# Reading a minibinder's interface with a bacterial RNA phosphodiesterase

The surface this binder covers runs from the end of a helix, across exposed loops, and onto the strands of a bacterial RNA 2',3'-cyclic phosphodiesterase. It mixes aromatic rings and prolines with charged side chains and accessible backbone. The binder, 66 residues long, meets it with two helices and the loops at its ends.

Target sequence: MRLFVGLRPSGEFRAALSLLQSRLQSAGIAARYLDPSNLHLTLAFIGEWPENVAGMLPAVDHPFSLQLSRVGVFPEAKVIWAGVRESGALNQLAERVRNNLEKSGVPFDPKPFVPHITLGRKPVIPAGLVFSEITVPPAAMTVSDVFLYRSDRKENGMVYSVIGSGSGKPAEECTADNPDSKPENV

Starting binder: MSLFSGESPAERFLRYLKRFLRFLRVYLKSNGISPSDVDEELLKEIYQKFLKIMEDRKKYSYLDNI

Folding the sequences together gives this model.
Amino acid sequence: MRLFVGLRPSGEFRAALSLLQSRLQSAGIAARYLDPSNLHLTLAFIGEWPENVAGMLPAVDHPFSLQLSRVGVFPEAKVIWAGVRESGALNQLAERVRNNLEKSGVPFDPKPFVPHITLGRKPVIPAGLVFSEITVPPAAMTVSDVFLYRSDRKENGMVYSVIGSGSGKPAEECTADNPDSKPENV
Amino acid sequence: MSLFSGESPAERFLRYLKRFLRFLRVYLKSNGISPSDVDEELLKEIYQKFLKIMEDRKKYSYLDNI
Repeated sequence: MRLFVGLRPSGEFRAALSLLQSRLQSAGIAARYLDPSNLHLTLAFIGEWPENVAGMLPAVDHPFSLQLSRVGVFPEAKVIWAGVRESGALNQLAERVRNNLEKSGVPFDPKPFVPHITLGRKPVIPAGLVFSEITVPPAAMTVSDVFLYRSDRKENGMVYSVIGSGSGKPAEECTADNPDSKPENV
Repeated sequence: MSLFSGESPAERFLRYLKRFLRFLRVYLKSNGISPSDVDEELLKEIYQKFLKIMEDRKKYSYLDNI
């Protein structure tokens, strides 16, 4: 199984991210935009692993606000992304996830945590574009759980399935909107 | 992987050993193999499967972790 741990956008937060994707496209930024059902904030990338590790995930004892901030690009990774406002609680949650995986002997990508939500891949940025002129919809969500995702490549693109959570509550069927999702590299 | 800045060689070895021991327990359980039935040849085979997984992780961890 190809695994990662992440935050699942709420309905309102996902709608704001989808609106932001539309604004980027209208600004002339061509990209392979993610299906909104696949939008997530990765806390830890596990990769190929033979075990469902949801039991290693921490609970979120003190729910906190995640606020949409700005648009950015990672040029070398070729992704356009939405940022979130700086949050000590978010950084501590990512650290707790990573520490729990490490303590349990579950491998993960140890690159520093840089919070972002990938909106699209292989963006083509028009010359003279000013990102600060693209209005980011104001949006916030409550972070109250962390989710274990399984990533599967299907004929119609990547499908991300929630297969567990830090709270141990049953995952909602958020993956039911794909087999028709666009391809994603992971 | 050498991914913990300031980590000593011994600390890195212990981290990788912990990962392998977990992989081994999961592998034996999934295949219905008792630990007492694992000879040196089987243990080497399981270790090679683990090393392949660790190498393949490098290939797939590039886009969402920056």

Every structure and outcome here is computed by a predictive model, and real binding may differ. Each step mutates the parent sequence, meaning the best design so far, and is compared with it.

## The first helix and the C-terminal tail

Binder S30, in the first helix, has no steady contact with the target. What does S30Q do? It brings a predicted gain and is carried forward. Q30 hydrogen bonds to the backbone of target P50, probably because glutamine can span a gap that serine cannot.

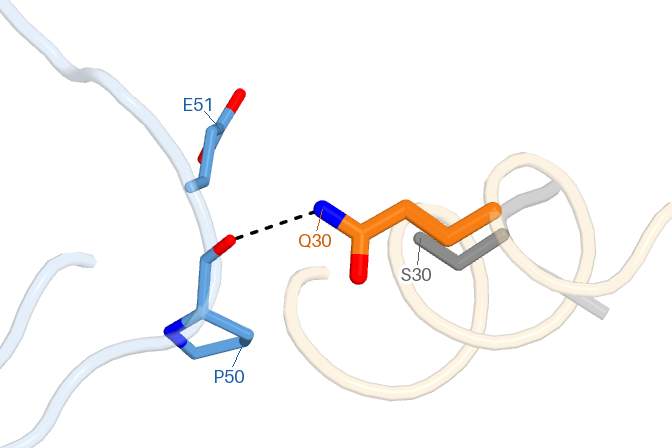
S30Q is shown near target P50 and E51, with the old side chain gray, the new one orange and target residues blue. Dashes in these pictures mark polar contacts in a single prediction; the text counts only contacts that most of the models share.

In the binder's tail, Y60 rests against target R2 and F45, while N65 only grazes target R2, A77 and R121. What happens with Y60M and N65S together? The pair gives a predicted gain, and both mutations join the parent sequence. M60 keeps the contact with F45, and S65 lies against that ring and hydrogen bonds to R2, although binder R57 loses its bond to the backbone of target F108. Slimmer side chains may let the tail settle better, but neither mutation can be credited alone.

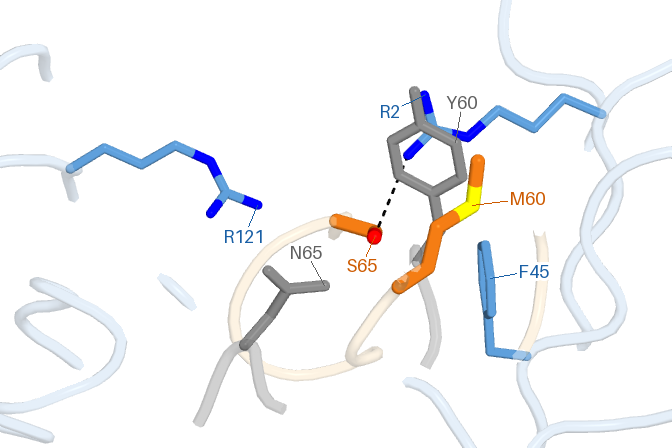
N65S and Y60M are shown by target R2, F45 and R121, with the old binder laid onto the new pose.

Back in the first helix, F23 sits against target W49 and P50. Does F23Y change anything? The prediction stays about level, so F23 remains. Tyrosine touches the same residues, and its added hydroxyl appears to find no partner.

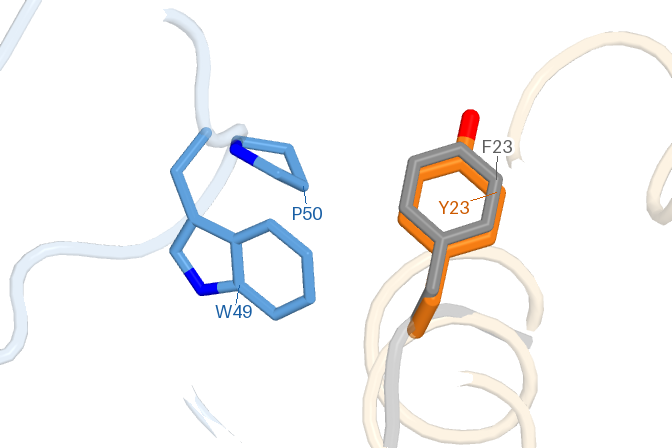
F23Y is shown beside target W49 and P50.

Binder S65 bonds to target R2 and touches F45. How does a ring fare here, with S65Y? The result is a predicted loss, and serine stays. Y65 leans on both residues but gives up the hydrogen bond, which suggests that a compact polar group serves this spot better than added bulk.

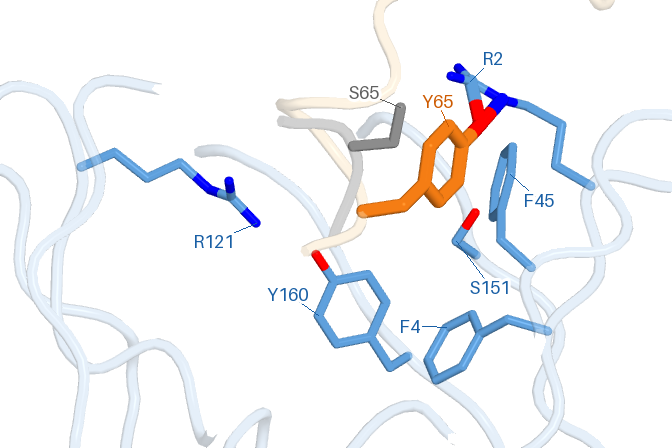
S65Y is shown among target R2, F4, F45, R121 and Y160.

## The middle of the first helix

Binder R22 lies against target W49, M56 and G105, forms a salt bridge with E51, and hydrogen bonds to the backbone of S104. What follows from R22H? A large predicted loss rules it out. The model no longer places the binder with confidence, so there are no new contacts to read. Histidine is shorter and mostly uncharged, and probably cannot reach both the acid and the backbone as arginine does.

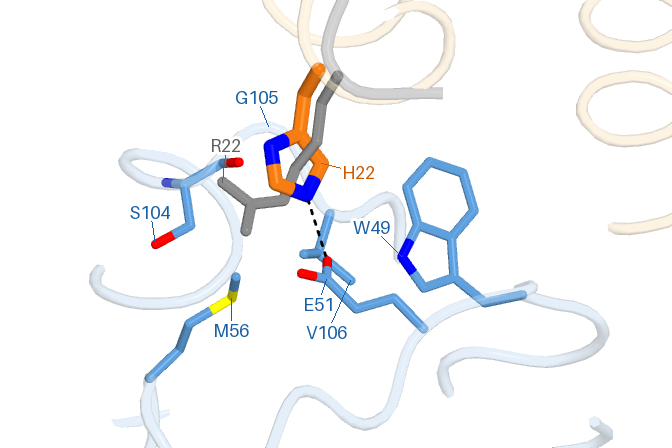
R22H is shown with target W49, E51, M56, S104 and G105.

Consider binder F23 again, on target W49 and P50. What about F23I? This too is a large predicted loss and is dropped, with no reliable bound arrangement emerging. Isoleucine is hydrophobic, but it branches right beside the backbone, which may suit the helix poorly or keep it from reaching across that patch.

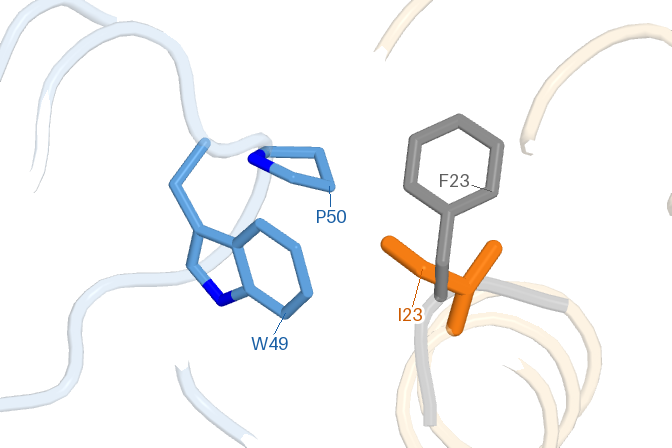
F23I is shown next to target W49 and P50.

Binder R19 makes a salt bridge with target E102 and lies along G105 and P107. How does R19H compare? It comes out as a predicted loss, and arginine stays. H19 still touches G105 and P107 and bonds to the G105 backbone, but the link to E102 is gone. Binder K18 picks up target K103, while binder R15 leaves E102 and R22 loses its hold on M56 and S104. The shorter side chain seems to leave the helix less well seated.

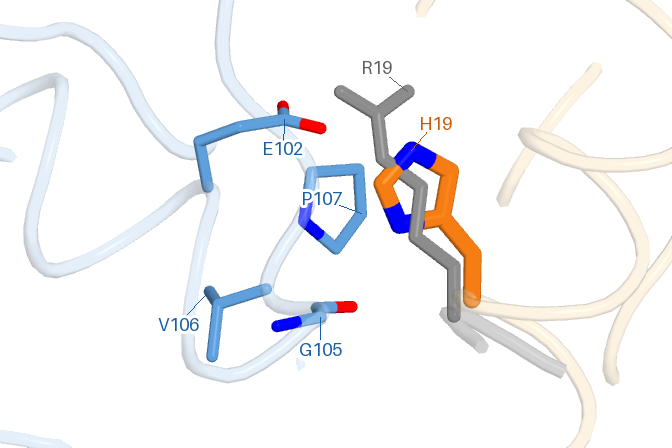
R19H is shown against target E102, G105, V106 and P107.

Starting from the same arginine, with its bridge to target E102 and its contacts on G105 and P107, what does R19Y do? The outcome is a predicted gain, and Y19 enters the parent sequence. Tyrosine hydrogen bonds to E102 and lies across E102, G105, V106 and P107. Binder R22 slips off target M56, but in the tail the S65 backbone bonds to target R2 and I66 meets target Y160. The likely advantage is a broad ring that covers the loop while its hydroxyl still reaches the acid.

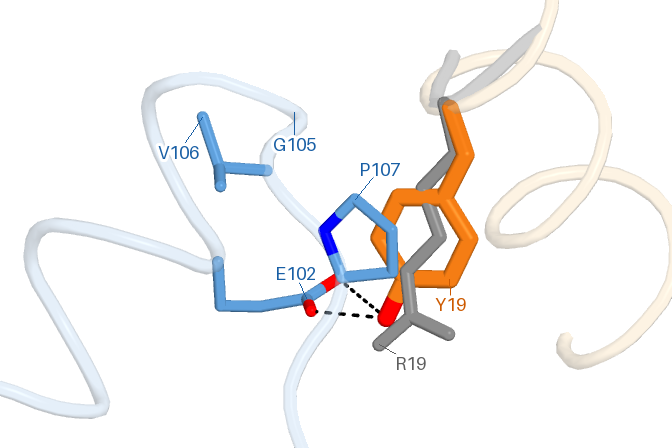
R19Y is shown with target E102, G105, V106 and P107.

## The tail and both helices

In the tail, binder L63 touches target F74. What is the effect of L63E? The model returns a predicted loss, so leucine is retained. E63 leaves F74 and bonds to target R121 through its backbone, while binder D64 loses its own bond there. Binder Y62 loses contacts with target T42 and D109, though binder L3 gains a backbone bond to target P110. A carboxylate is probably a poor neighbor for the F74 ring, and the tail appears to rearrange.

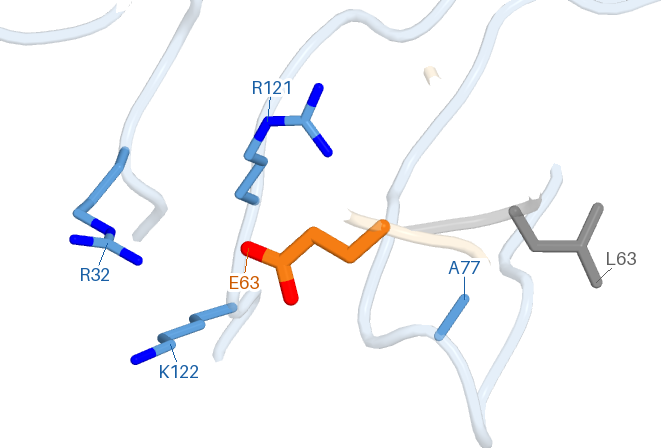
L63E is shown near target R32, A77, R121 and K122, with the old binder laid onto the new pose.

Binder I53, in the second helix, rests on target E48. Does it matter if I53L moves the side chain's branch? It does, producing a predicted loss, and I53 stays. Leucine touches both E48 and W49, yet the backbone bonds from binder Y62 to target D109 and from binder S65 to target R2 disappear. The local contacts do not explain the result, though a shift passed along to the tail might.

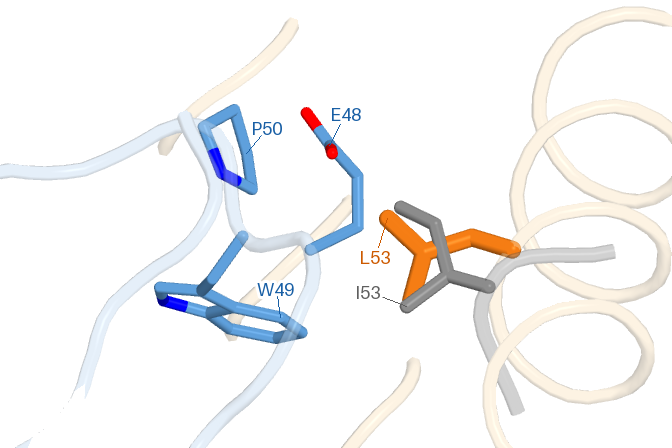
I53L is shown beside target E48, W49 and P50.

Binder Y19 bonds to target E102 and covers the stretch from G105 to P107. Where does Y19L lead? It leads to a large predicted loss and is discarded, as the model cannot settle on a trustworthy complex. Leucine has neither a flat ring nor a polar tip. Across the residues tried here, length and a hydrogen bond donor that reaches E102 seem to be what counts.

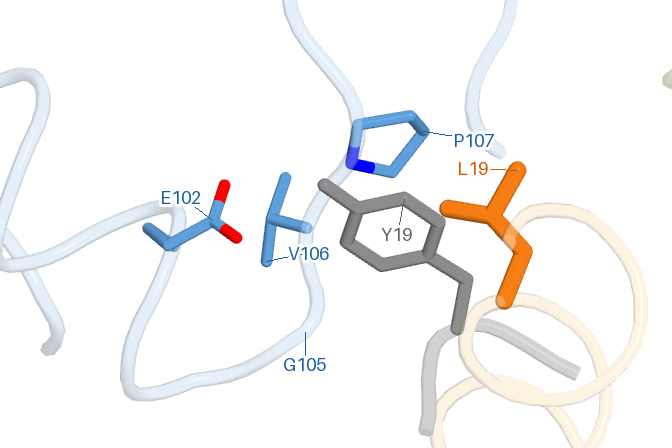
Y19L is shown by target E102, G105, V106 and P107.

Binder K18 touches target E102 and G105, engaging E102 through both a salt bridge and a bond to its backbone. Binder D56 has no lasting contact. What do K18R and D56K do together? They give a predicted loss, and neither is kept. R18 retains only the salt bridge, and K56 meets target E48. Binder F4, R57 and M60 gain contacts, but along the first helix Y19 no longer packs against target E102, R22 loses its bond to S104, and V26 leaves P50. That loosening may be the cost, though it cannot be assigned to either mutation.

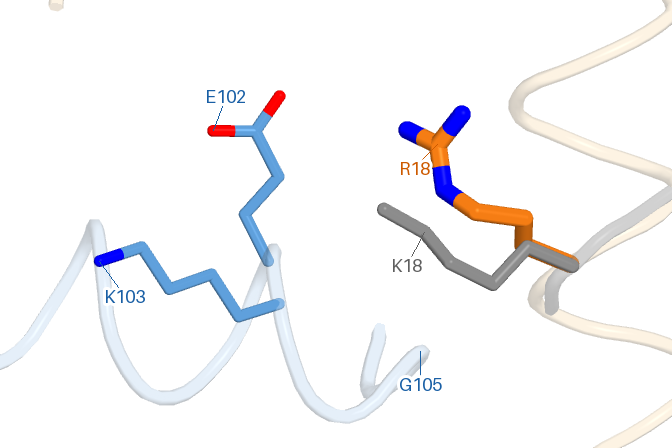
K18R is shown near target E102, K103 and G105.

## The tail loop and the helix face

Return to binder L63, against target F74. What does L63Y bring? The prediction is essentially unchanged, and leucine stays. Y63 touches target F74, A77 and H116, while binder I66 loses target Y160. The site seems to accept either residue that can lie against F74, without rewarding the larger one.

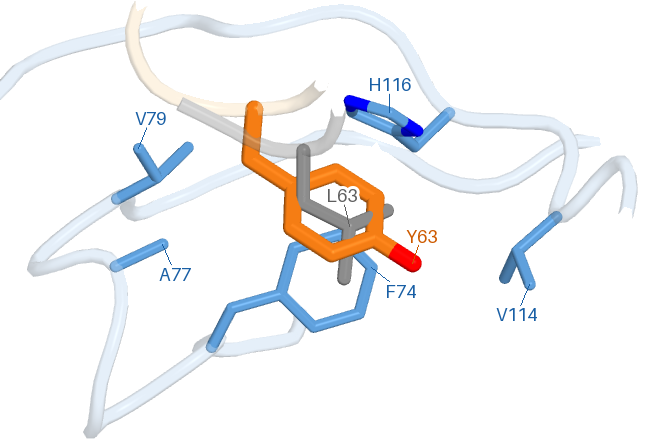
L63Y is shown among target F74, A77, V79, V114 and H116.

Binder M60 lies on target R2 and F45, and its backbone bonds to target K111. How does M60N fare? A predicted loss keeps methionine in place. N60 makes only a backbone bond to R2, and binder D64 loses its bond to target R121. A short polar amide probably cannot cover F45 as methionine does.

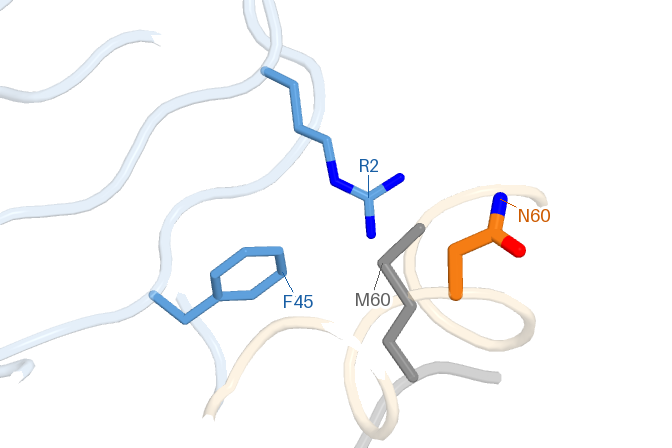
M60N is shown with target R2 and F45.

Next door, binder S61 just brushes target D109 and K111. What happens when S61A removes its hydroxyl? There is no clear predicted change, and the parent sequence stands. A61 meets F45 and D109 and bonds to K111 through its backbone. Binder D64 gains a salt bridge with target R2 and binder F4 reaches target F108, but binder Y62 and L63 lose contacts. These exchanges apparently cancel.

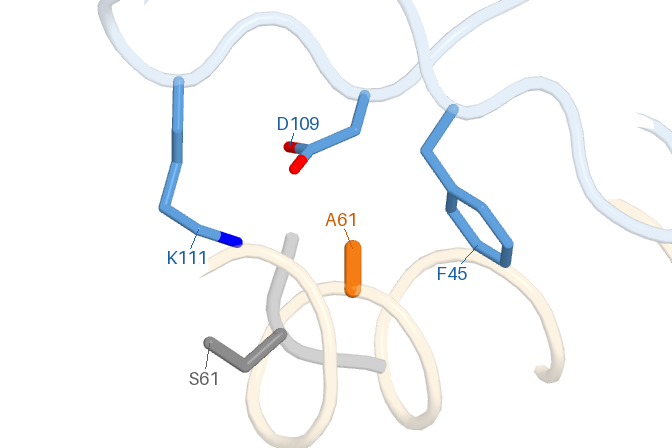
S61A is shown near target F45, D109 and K111.

Binder F23 still sits on target W49 and P50. What does F23L do there? The prediction holds roughly steady, and F23 is kept. L23 touches the same residues, and binder F4 gains target F108, while binder S65 loses its backbone bond to target R2 and I66 leaves target Y160. A ring is therefore not required. Leucine, like phenylalanine and tyrosine, branches farther from the backbone than isoleucine, supporting shape as the explanation.

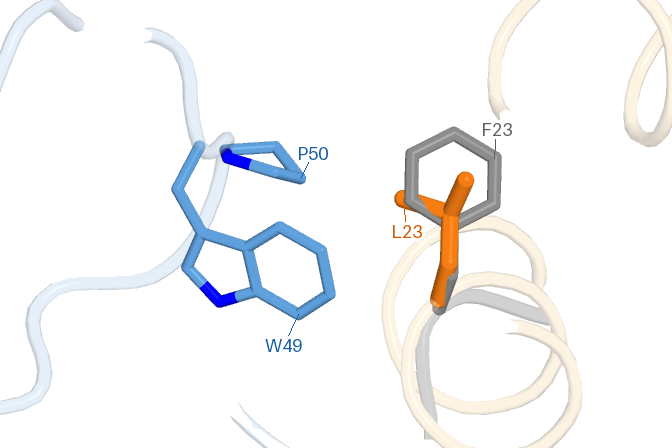
F23L is shown against target W49 and P50.

With binder K18 holding target E102 and G105, and binder I53 on target E48, what comes of combining K18R and I53L? The combination is a predicted loss and is set aside. R18 again keeps only its salt bridge, and L53 adds W49. Binder F4 gains target F108, but R22, D64 and S65 lose their bonds to target S104, R121 and R2, respectively. Since I53L is unfavorable alone, this step cannot establish what K18R does by itself.

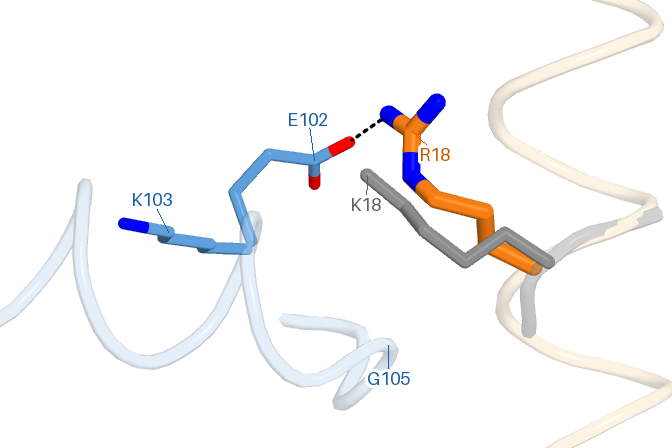
K18R is shown beside target E102, K103 and G105.

## The whole interface

The best design carries R19Y, S30Q, Y60M and N65S. It shows a large predicted gain over the start, and its interface is modelled with confidence.

Final binder: MSLFSGESPAERFLRYLKYFLRFLRVYLKQNGISPSDVDEELLKEIYQKFLKIMEDRKKMSYLDSI

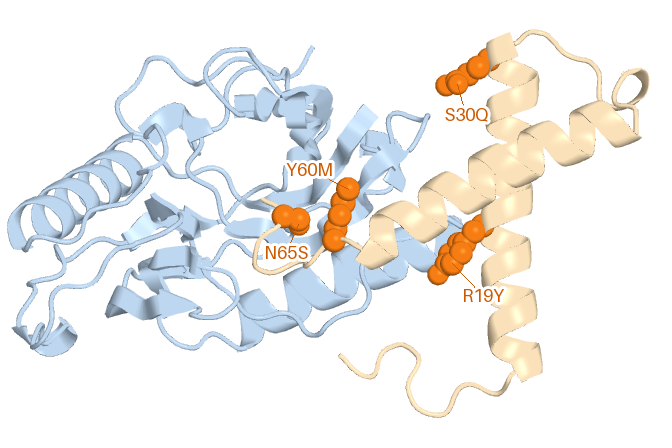
The final complex is shown with the target pale blue, the binder pale orange and the side chains that differ from the start as orange spheres.

What does this target want? On the binder's first helix, the predictions favor arginine at 22, linking target E51 and the S104 backbone, and tyrosine at 19, covering the G105 to P107 loop while bonding to E102. Position 23 needs a hydrophobic side chain over target W49 and P50, with phenylalanine, tyrosine and leucine all serving. Glutamine at 30 extends the interface to the P50 backbone. Lysine at 18 is the cautious choice, since arginine appears only in unfavorable pairs.

Farther along the binder, the predictions favor isoleucine over leucine at 53, methionine at 60 against target F45, leucine or tyrosine at 63 against target F74, and a small polar serine at 65 near target R2. They argue against histidine at 19 or 22, leucine at 19, isoleucine at 23, asparagine at 60, glutamate at 63 and tyrosine at 65. Extra contacts at one position are no guarantee of a predicted gain, especially when hydrogen bonds elsewhere are lost.